# Side-chain swaps in a minibinder against an HTH arsR-type domain-containing protein

The target is an HTH arsR-type domain-containing protein from unclassified Candidatus Saccharibacteria.

Target sequence: MTTINCPDKEVFERTRPLFNALGDETRQGILLLLAREVRLSVGDLTHLTKLSRPAVSHHIKILREAELIVEERDGTKRYYHPTFKRYVEPMRELVDQVEQFEQYIDKKQSEEQ

Starting binder sequence: DPEAFGFSGSGSDEELDTAIDTAERLLDSEDISEEEIELLIIIMFIILATLQKNGNNPKLFRKALRVTAKLLRQ

The two are predicted to dock like this:
């Protein structure tokens, strides 16, 4: 069973907020807009997305809590831009564990032949 | 442009596979900028989330992970 030799639960838990936050197409679109522009406010995003301001604020909160975006203040305005810092190391560790599992399966199959 | 990279959060596995291949080709190019690498990382995060949500193609998910790791090593 592939589930018997799963990646470390702790590594998967560190990446899970990314997957939860980006499981929504609207949040995907917002993150892409932020990646293309230098920085955007909630007002900019309401204009670009045709969403209401409360809806944009809701999605921004979710992205912030997942640490996929950061808030920067400039005077009285708040701006947002993407970040990957939280996920660099956990994602590398997840890849390493998946590759080790694949090597284990390949070795097991060749031993059976 | 996300659509220029063949990205679609609701795309078929074939479209996602094409997007992953495109991202890997662009990563290997000599003239890729830091801004382009950051955009590719975001695109790959979205592809991973879509494939994980769908849950039906572990081979493609692992391919996307490999390309993501290459991007994160930049």
């Amino acid at each position: 069973m592939t589930t018997i030799n799963c990646p470390d639960k702790e590594v998967f838990e560190r990446t899970r907020p990314l997957f939860n936050a980006l499981g929504d197409e609207t949040r995907q679109g917002i993150l892409l807009l932020l990646a293309r522009e230098v920085r955007l406010s909630v007002g900019d995003l309401t204009h670009l997305t045709k969403l209401s301001r409360p809806a944009v604020s809701h999605h921004i909160k979710i992205l912030r809590e997942a640490e996929l975006i950061v808030e920067e203040r400039d005077g009285t305005k708040r701006y947002y831009h993407p970040t990957f810092k939280r996920y660099v190391e956990p994602m590398r560790e997840l890849v390493d564990q998946v590759e080790q599992f694949e090597q284990y399966i390949d070795k097991k199959q060749s031993e059976e032949q | 442009d996300p659509e220029a990279f063949g990205f679609s959060g609701s795309g078929s596995d074939e479209e996602l596979d094409t997007a992953i291949d495109t991202a890997e080709r662009l990563l290997d190019s000599e003239d890729i900028s830091e801004e382009e690498i950051e955009l590719l990382i975001i695109i790959m995060f979205i592809i991973l989330a879509t494939l994980q949500k769908n849950g039906n193609n572990p081979k493609l998910f692992r391919k996307a992970l490999r390309v993501t790791a290459k991007l994160l090593r930049q």

All structures and outcomes below reflect a computational prediction of the interface, not laboratory measurement.

## S10→N/L65→Y

Binder S10, in a loop, grazes target E25, while L65, on helix 3, rests against target V95 and V98. The mutant is expected to weaken the complex greatly. N10 changes little, but Y65 trades V98 for target M91 and L94, and binder L48 and F61 lose target M91 and F19, respectively. The ring may crowd its neighbours.

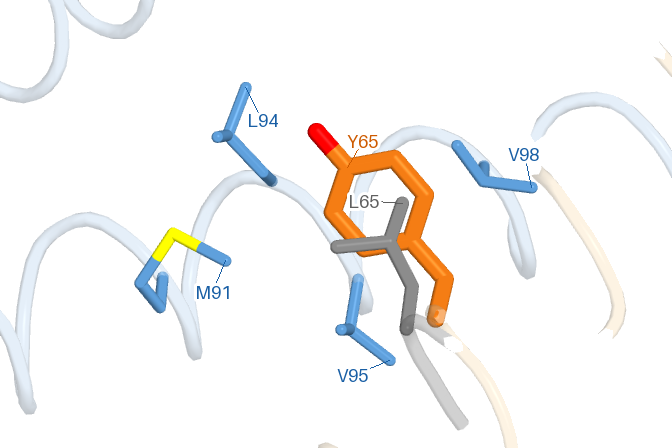
L65→Y beside target M91, L94, V95 and V98, with the old side chain gray, the new one orange and target residues blue. Only one of the repeated predictions is pictured each time, with dashes for its possible hydrogen bonds; a bond that most other predictions lack is treated as absent in the text.

## P2→F/F7→H/I42→L

Binder P2 has no lasting target contact, F7 lies against target L32, and I42, on helix 2, meets target L31, A35 and P82. Relative to the running best, this mutant is predicted to bind about equally well. F2 and H7 stay clear of the target, L42 keeps only P82, and binder L48 loses target M91. These contacts seem dispensable here, and the starting design remains.

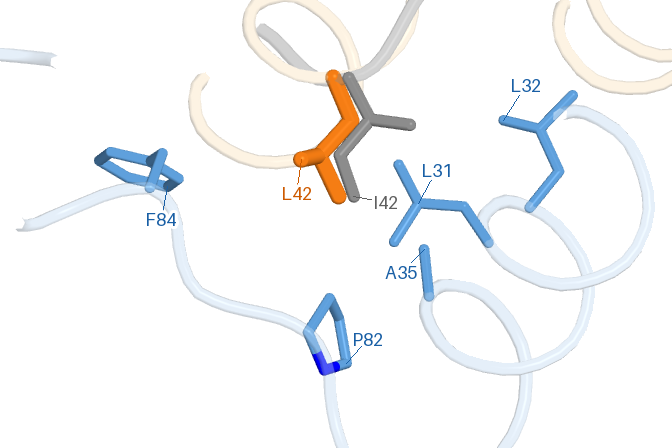
I42→L with target L31, L32, A35, P82 and F84.

## D1→S/F7→H/R62→K

Binder D1 is free of the target, F7 touches target L32, and R62, on helix 3, lies along target V98 and forms a salt bridge with E102. I'd call this mutant a predicted winner for binding, and it becomes the running best. K62 preserves arginine's contacts, S1 and H7 make no persistent ones, and binder F45 and L65 lose target M91 and V98, respectively. The contacts do not explain the gain, and no single swap can be credited.

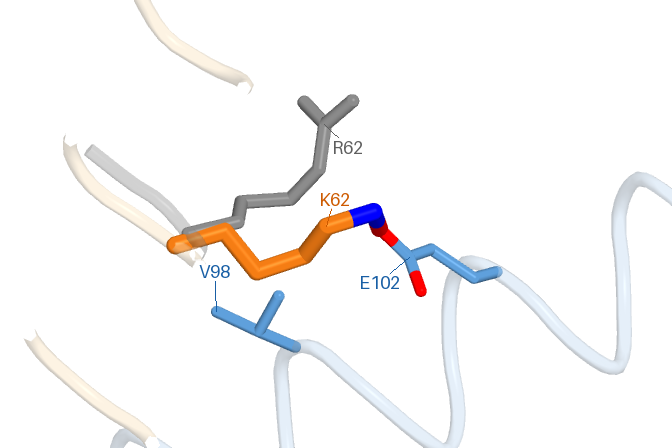
R62→K beside target V98 and E102.

## L39→I/K53→V/A69→E

On helix 2, binder L39 touches target A35 and K53 hydrogen-bonds to the backbone of target G23; on helix 3, A69 meets target V95. With these swaps, modelled binding worsens sharply. I39 keeps A35, V53 loses contact, and E69 leaves V95 for a salt bridge with target R92. Hydrogen bonds from binder T50 to target Q28 and from the binder L72 backbone to R92 disappear. The new charge pair apparently cannot repay these losses.

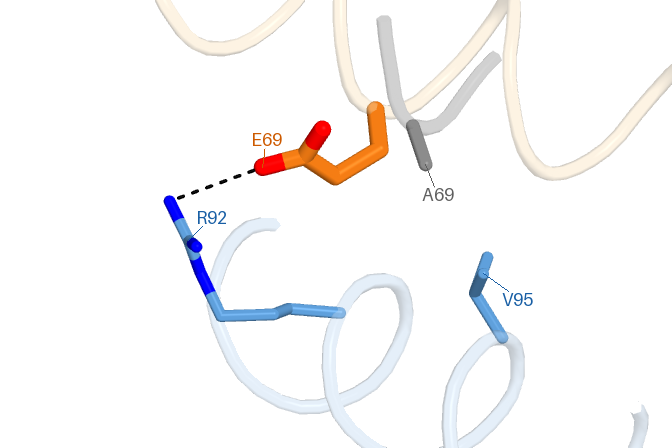
A69→E with target R92 and V95.

## P2→F/E34→P

Binder P2 brushes target R36, and E34, on helix 2, has no regular partner on the target. The swaps are expected to leave the complex essentially unchanged and are not kept. F2 brushes R36 as proline did and P34 makes no contact, so both positions appear peripheral.

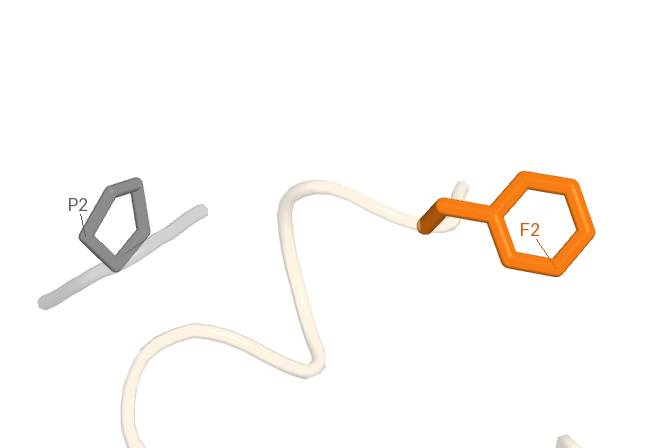
P2→F, with the old binder laid onto the new pose and no target residue close enough to draw.

## F5→Y/F61→I

Binder F5 is a loop residue without sustained target contact, whereas F61, on helix 3, leans on target F19. Against the running best, the mutant is a far poorer binder in the prediction. Neither new residue engages the target, and binder L39 and K53 stop nestling against target A35 and G23, respectively. Isoleucine probably lacks the reach and flat face that suit F19.

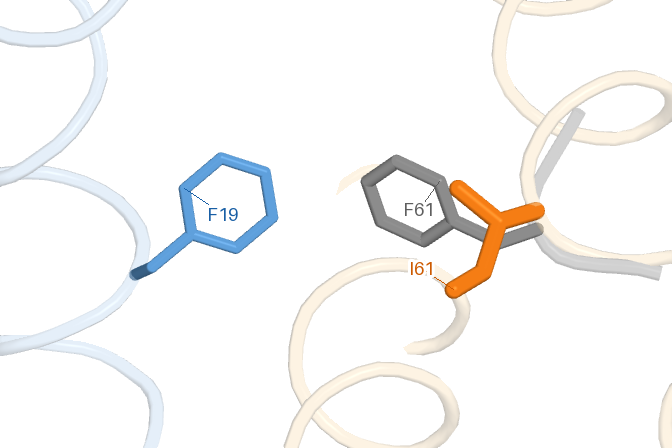
F61→I beside target F19.

## E38→R/F61→W

Binder E38, on helix 2, lies against target F84, and F61 against target F19. I'd count this pair a loser for predicted binding. R38 retains F84, but W61 misses F19. Binder F45 exchanges target L68 for M91, L48 loses M91, and L65 regains target V98. An aromatic ring alone seems insufficient at 61, although the charge reversal may also contribute.

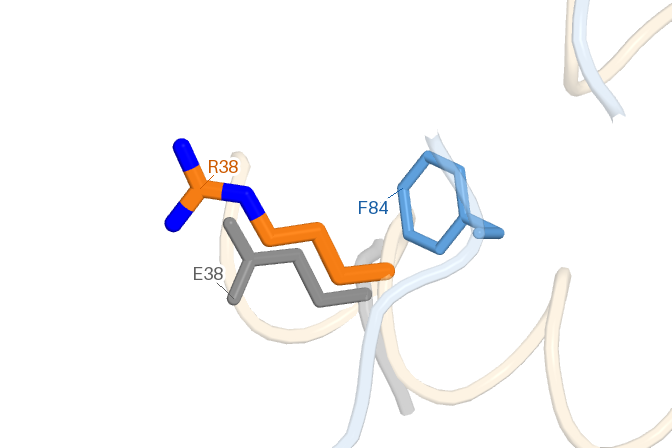
E38→R beside target F84.

## F5→R/S8→L/K53→R

Binder loop residues F5 and S8 do not engage the target, while K53 touches target G23 and bonds to its backbone. Computed binding holds about level, and the running best stays. R5 remains free, L8 skims target L32, and R53 keeps the hydrogen bond while adding a salt bridge to target E25. Either long, basic side chain seems able to serve this backbone site.

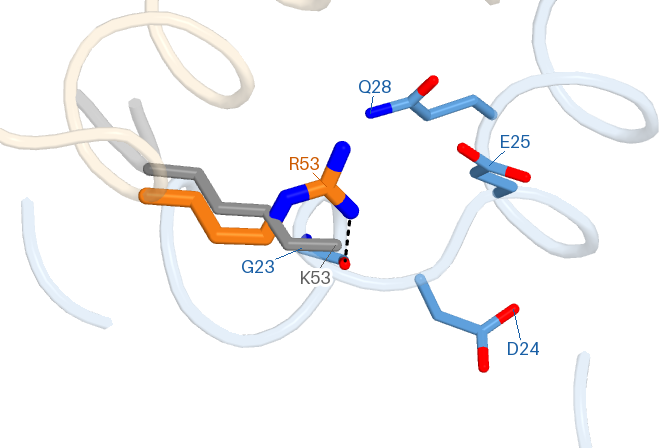
K53→R with target G23, D24, E25 and Q28.

## P2→W/L65→Y

Binder P2 lightly touches target R36, and L65 now sits against target L94 and V95. This mutant is expected to weaken the complex severely. W2 makes no contact, and Y65 meets target M91 and V95. Binder F45 gains M91, but T50 loses its bond to target Q28 and K53 its close fit against G23. Tyrosine has now failed with different partner swaps, which implicates its bulk at 65.

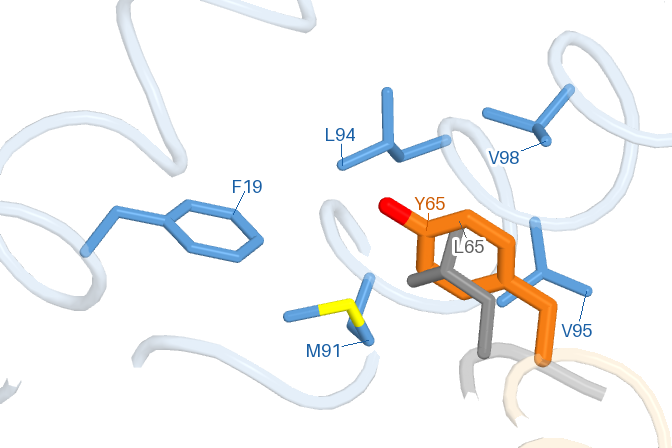
L65→Y among target F19, M91, L94, V95 and V98.

## L48→V/K53→A/F61→Y

Binder L48, on helix 2, spans target F19 and M91, K53 bonds to target G23, and F61 adjoins F19. The swaps make a poorer predicted binder than the running best. V48 keeps only F19, A53 loses the target, and Y61 merely grazes F19 and L94. Each swap thins the interface, so the cost may be shared.

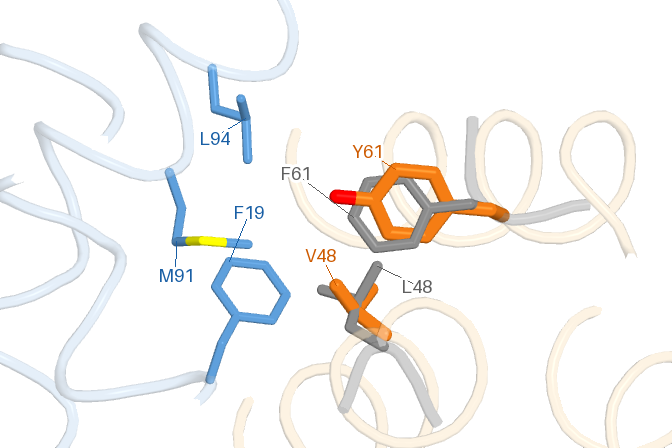
L48→V and F61→Y with target F19, M91 and L94.

## I41→F/R73→K

Binder I41, on helix 2, abuts target F84, and R73, on helix 3, just reaches target R92. I'd call the mutant a heavy loser for modelled binding. F41 still meets F84, while K73 has no stable contact. These small changes do not account for so large a drop, though the ring at 41 may fit poorly.

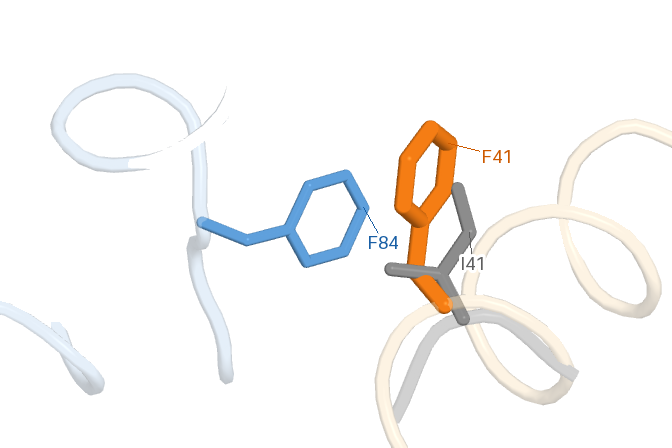
I41→F beside target F84.

## I43→Y/L48→F

On helix 2, binder I43 skims target L32 and L48 meets target F19 and M91. Here predicted binding falls steeply. Y43 settles against L32, F48 keeps both partners, and binder L65 gains target V98. However, binder I42, F45 and T50 lose target A35, L68 and Q28, respectively. The larger rings plausibly disturb the seating of the helix.

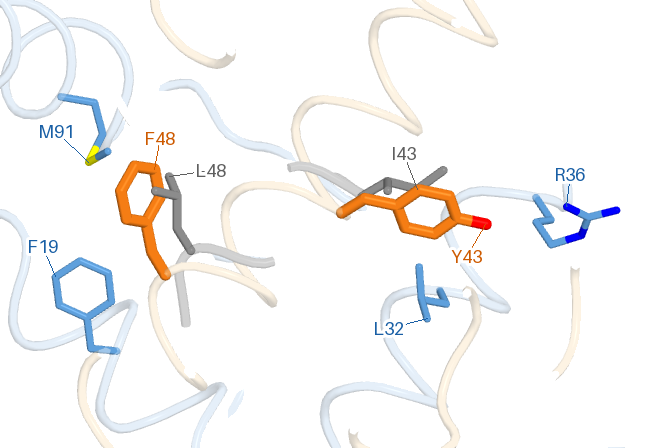
L48→F and I43→Y with target F19, L32, R36 and M91.

## K53→R/F61→R

Binder K53 bonds to the target G23 backbone, and F61 touches target F19. The pair is expected to leave the complex much weaker. R53 preserves the bond, but R61 loses F19; binder F45 shifts from target L68 to M91, which L48 gives up. Since R53 was tolerated earlier, the likelier cause is a charge replacing the nonpolar ring at 61.

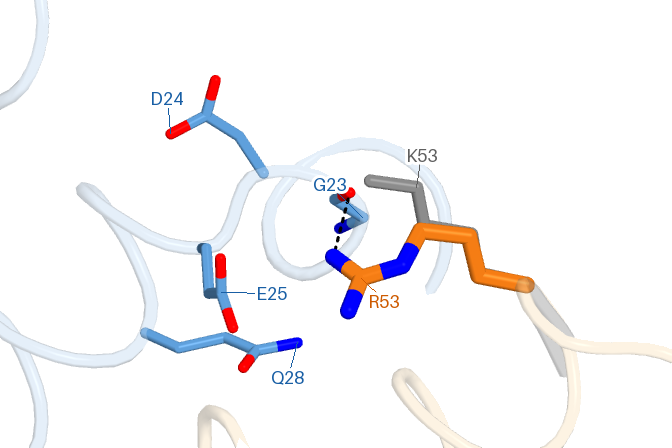
K53→R with target G23, D24, E25 and Q28.

## A49→L/K62→A

Binder A49, on helix 2, sits against target L22, while K62 touches target V98 and pairs with E102. Compared with the running best, the mutant is predicted to bind far less well. It cannot be placed reliably on the target, so its contacts are unknown. Leucine may overfill the space at 49, and alanine cannot form a salt bridge; either could be responsible.

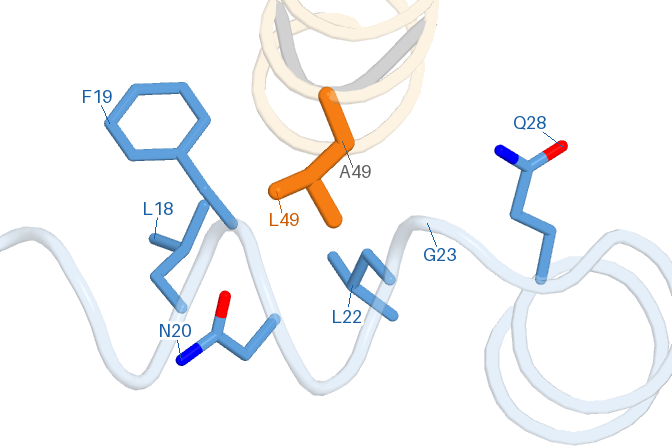
A49→L, laid onto the earlier design's pose, with target L18, F19, N20, L22, G23 and Q28.

## F61→W/L65→W/R66→Y

On helix 3, binder F61 meets target F19, L65 meets target L94 and V95, and R66 brushes target V95 and E99. I'd judge this mutant a major loser for predicted binding. W61 keeps F19, W65 adds target F19 and M91, and Y66 lies against V95 and E99 and hydrogen-bonds to target E102. Yet binder T50 loses its bond to target Q28, and K53 fits less closely against G23. Bulk on helix 3 may gain local contact at the expense of helix 2.

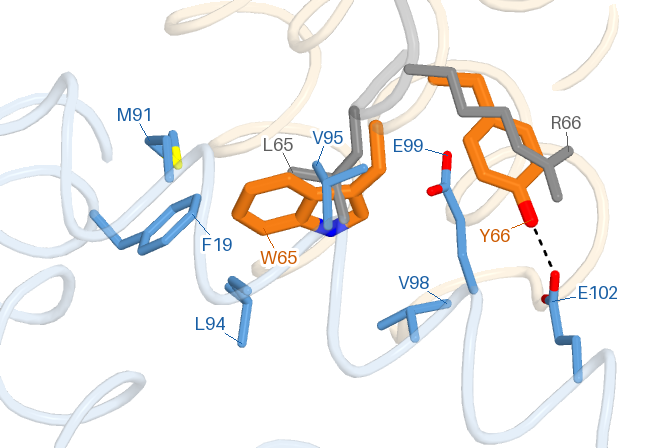
L65→W and R66→Y with target F19, M91, L94, V95, V98, E99 and E102.

## G6→D/I42→F

Binder G6 is a loop residue with no settled target contact, and I42 touches target L31, A35 and P82. With these swaps computed binding improves, and the mutant becomes the running best. D6 stays free, while F42 retains isoleucine's partners and extends to target T83 and F84; binder L39 also gains target R36. The ring probably fills a broad patch that isoleucine and leucine cover only partly, although its effect is not separated from that of D6.

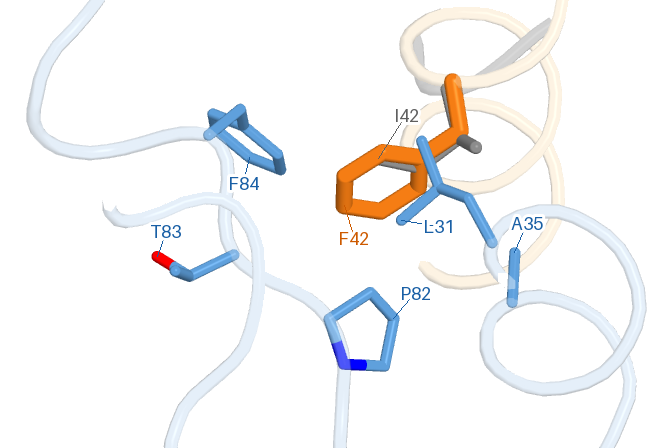
I42→F with target L31, A35, P82, T83 and F84.

## G9→R/R73→D

The backbone of binder G9, in a loop, hydrogen-bonds to target Q28, and R73 lies near the like-charged target R92. The mutant is expected to leave the complex about as strong as before and is not adopted. R9 loses the bond and only skims target E25, G29 and L32. D73 forms a salt bridge with R92, and binder I46 gains L32. Gains and losses may cancel, or each may matter little.

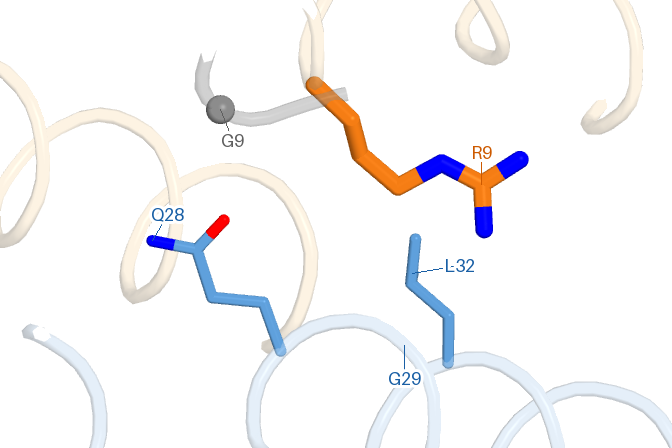
G9→R with target Q28, G29 and L32.

## I37→V/A69→L

Binder I37, on helix 2, does not engage the target, and A69 faces target V95. Relative to the running best, this is a much poorer predicted binder. V37 stays free, L69 touches target R92 and V95, and binder I46 gains target L32. However, binder L48 loses target F19, and K53 sits less snugly against G23. Together with the glutamate mutant, this suggests that position 69 has little spare room.

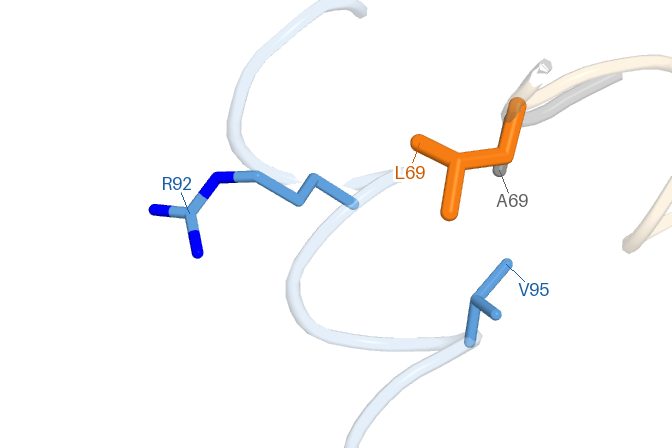
A69→L with target R92 and V95.

## I46→S/N56→D

Binder I46, on helix 2, lies against target Q28, and loop residue N56 has no lasting target contact. I'd call the pair neutral for predicted binding, so the running best stands. S46 still touches Q28 and adds a backbone hydrogen bond, while D56 stays free. Binder S10 gains target E25 and A49 gains F19, but L39 loses target A35 and L48 loses F19. Position 46 apparently does not require a large hydrophobic side chain.

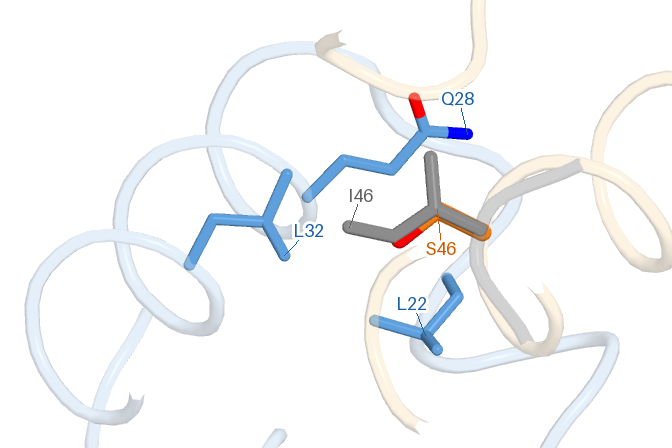
I46→S with target L22, Q28 and L32.

## The final design and what the target favors

The best design overall carries D1→S/G6→D/F7→H/I42→F/R62→K. Its interface is modelled with confidence, and it is predicted to bind better than the starting design.

Final binder sequence: SPEAFDHSGSGSDEELDTAIDTAERLLDSEDISEEEIELLIFIMFIILATLQKNGNNPKLFKKALRVTAKLLRQ

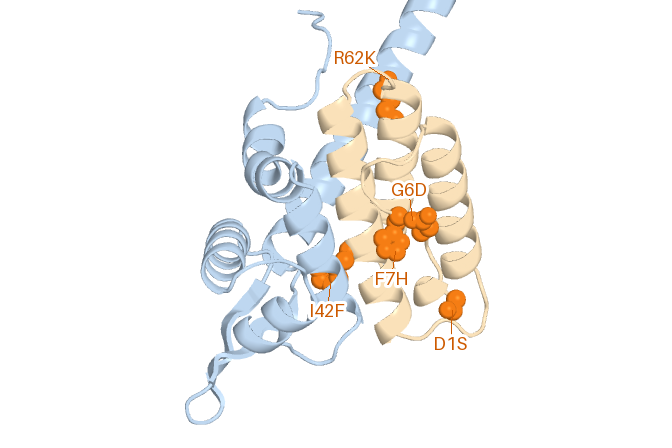
The whole final complex, with the target pale blue, the binder pale orange and side chains that differ from the start as orange spheres.

The predictions favor a largely nonpolar face on binder helices 2 and 3, with side chains closely matched to the available space. Phenylalanine suits binder 42, against target L31, A35 and P82 to F84, while F45 covers target L18, L68, F84 and Y87. Around target F19 and M91, the preference is for binder L48 and F61; every mutant replacing either fares worse. Along target L94 and V95, leucine is favored at binder 65 and alanine at 69.

At the edges, the predictions favor lysine or arginine at binder 53 for the target G23 backbone, a basic residue at 62 for target E102, and retention of the bond from binder T50 to target Q28. Binder positions 2, 7, 34, 46 and 56 appear more forgiving.

They disfavor large rings at binder 65, longer side chains at 69 and, less certainly, extra bulk at 41, 43, 48 and 49. Most swaps are tested only in combination, so these preferences remain inferences, but added contacts or salt bridges bring no predicted benefit when they unsettle the existing fit.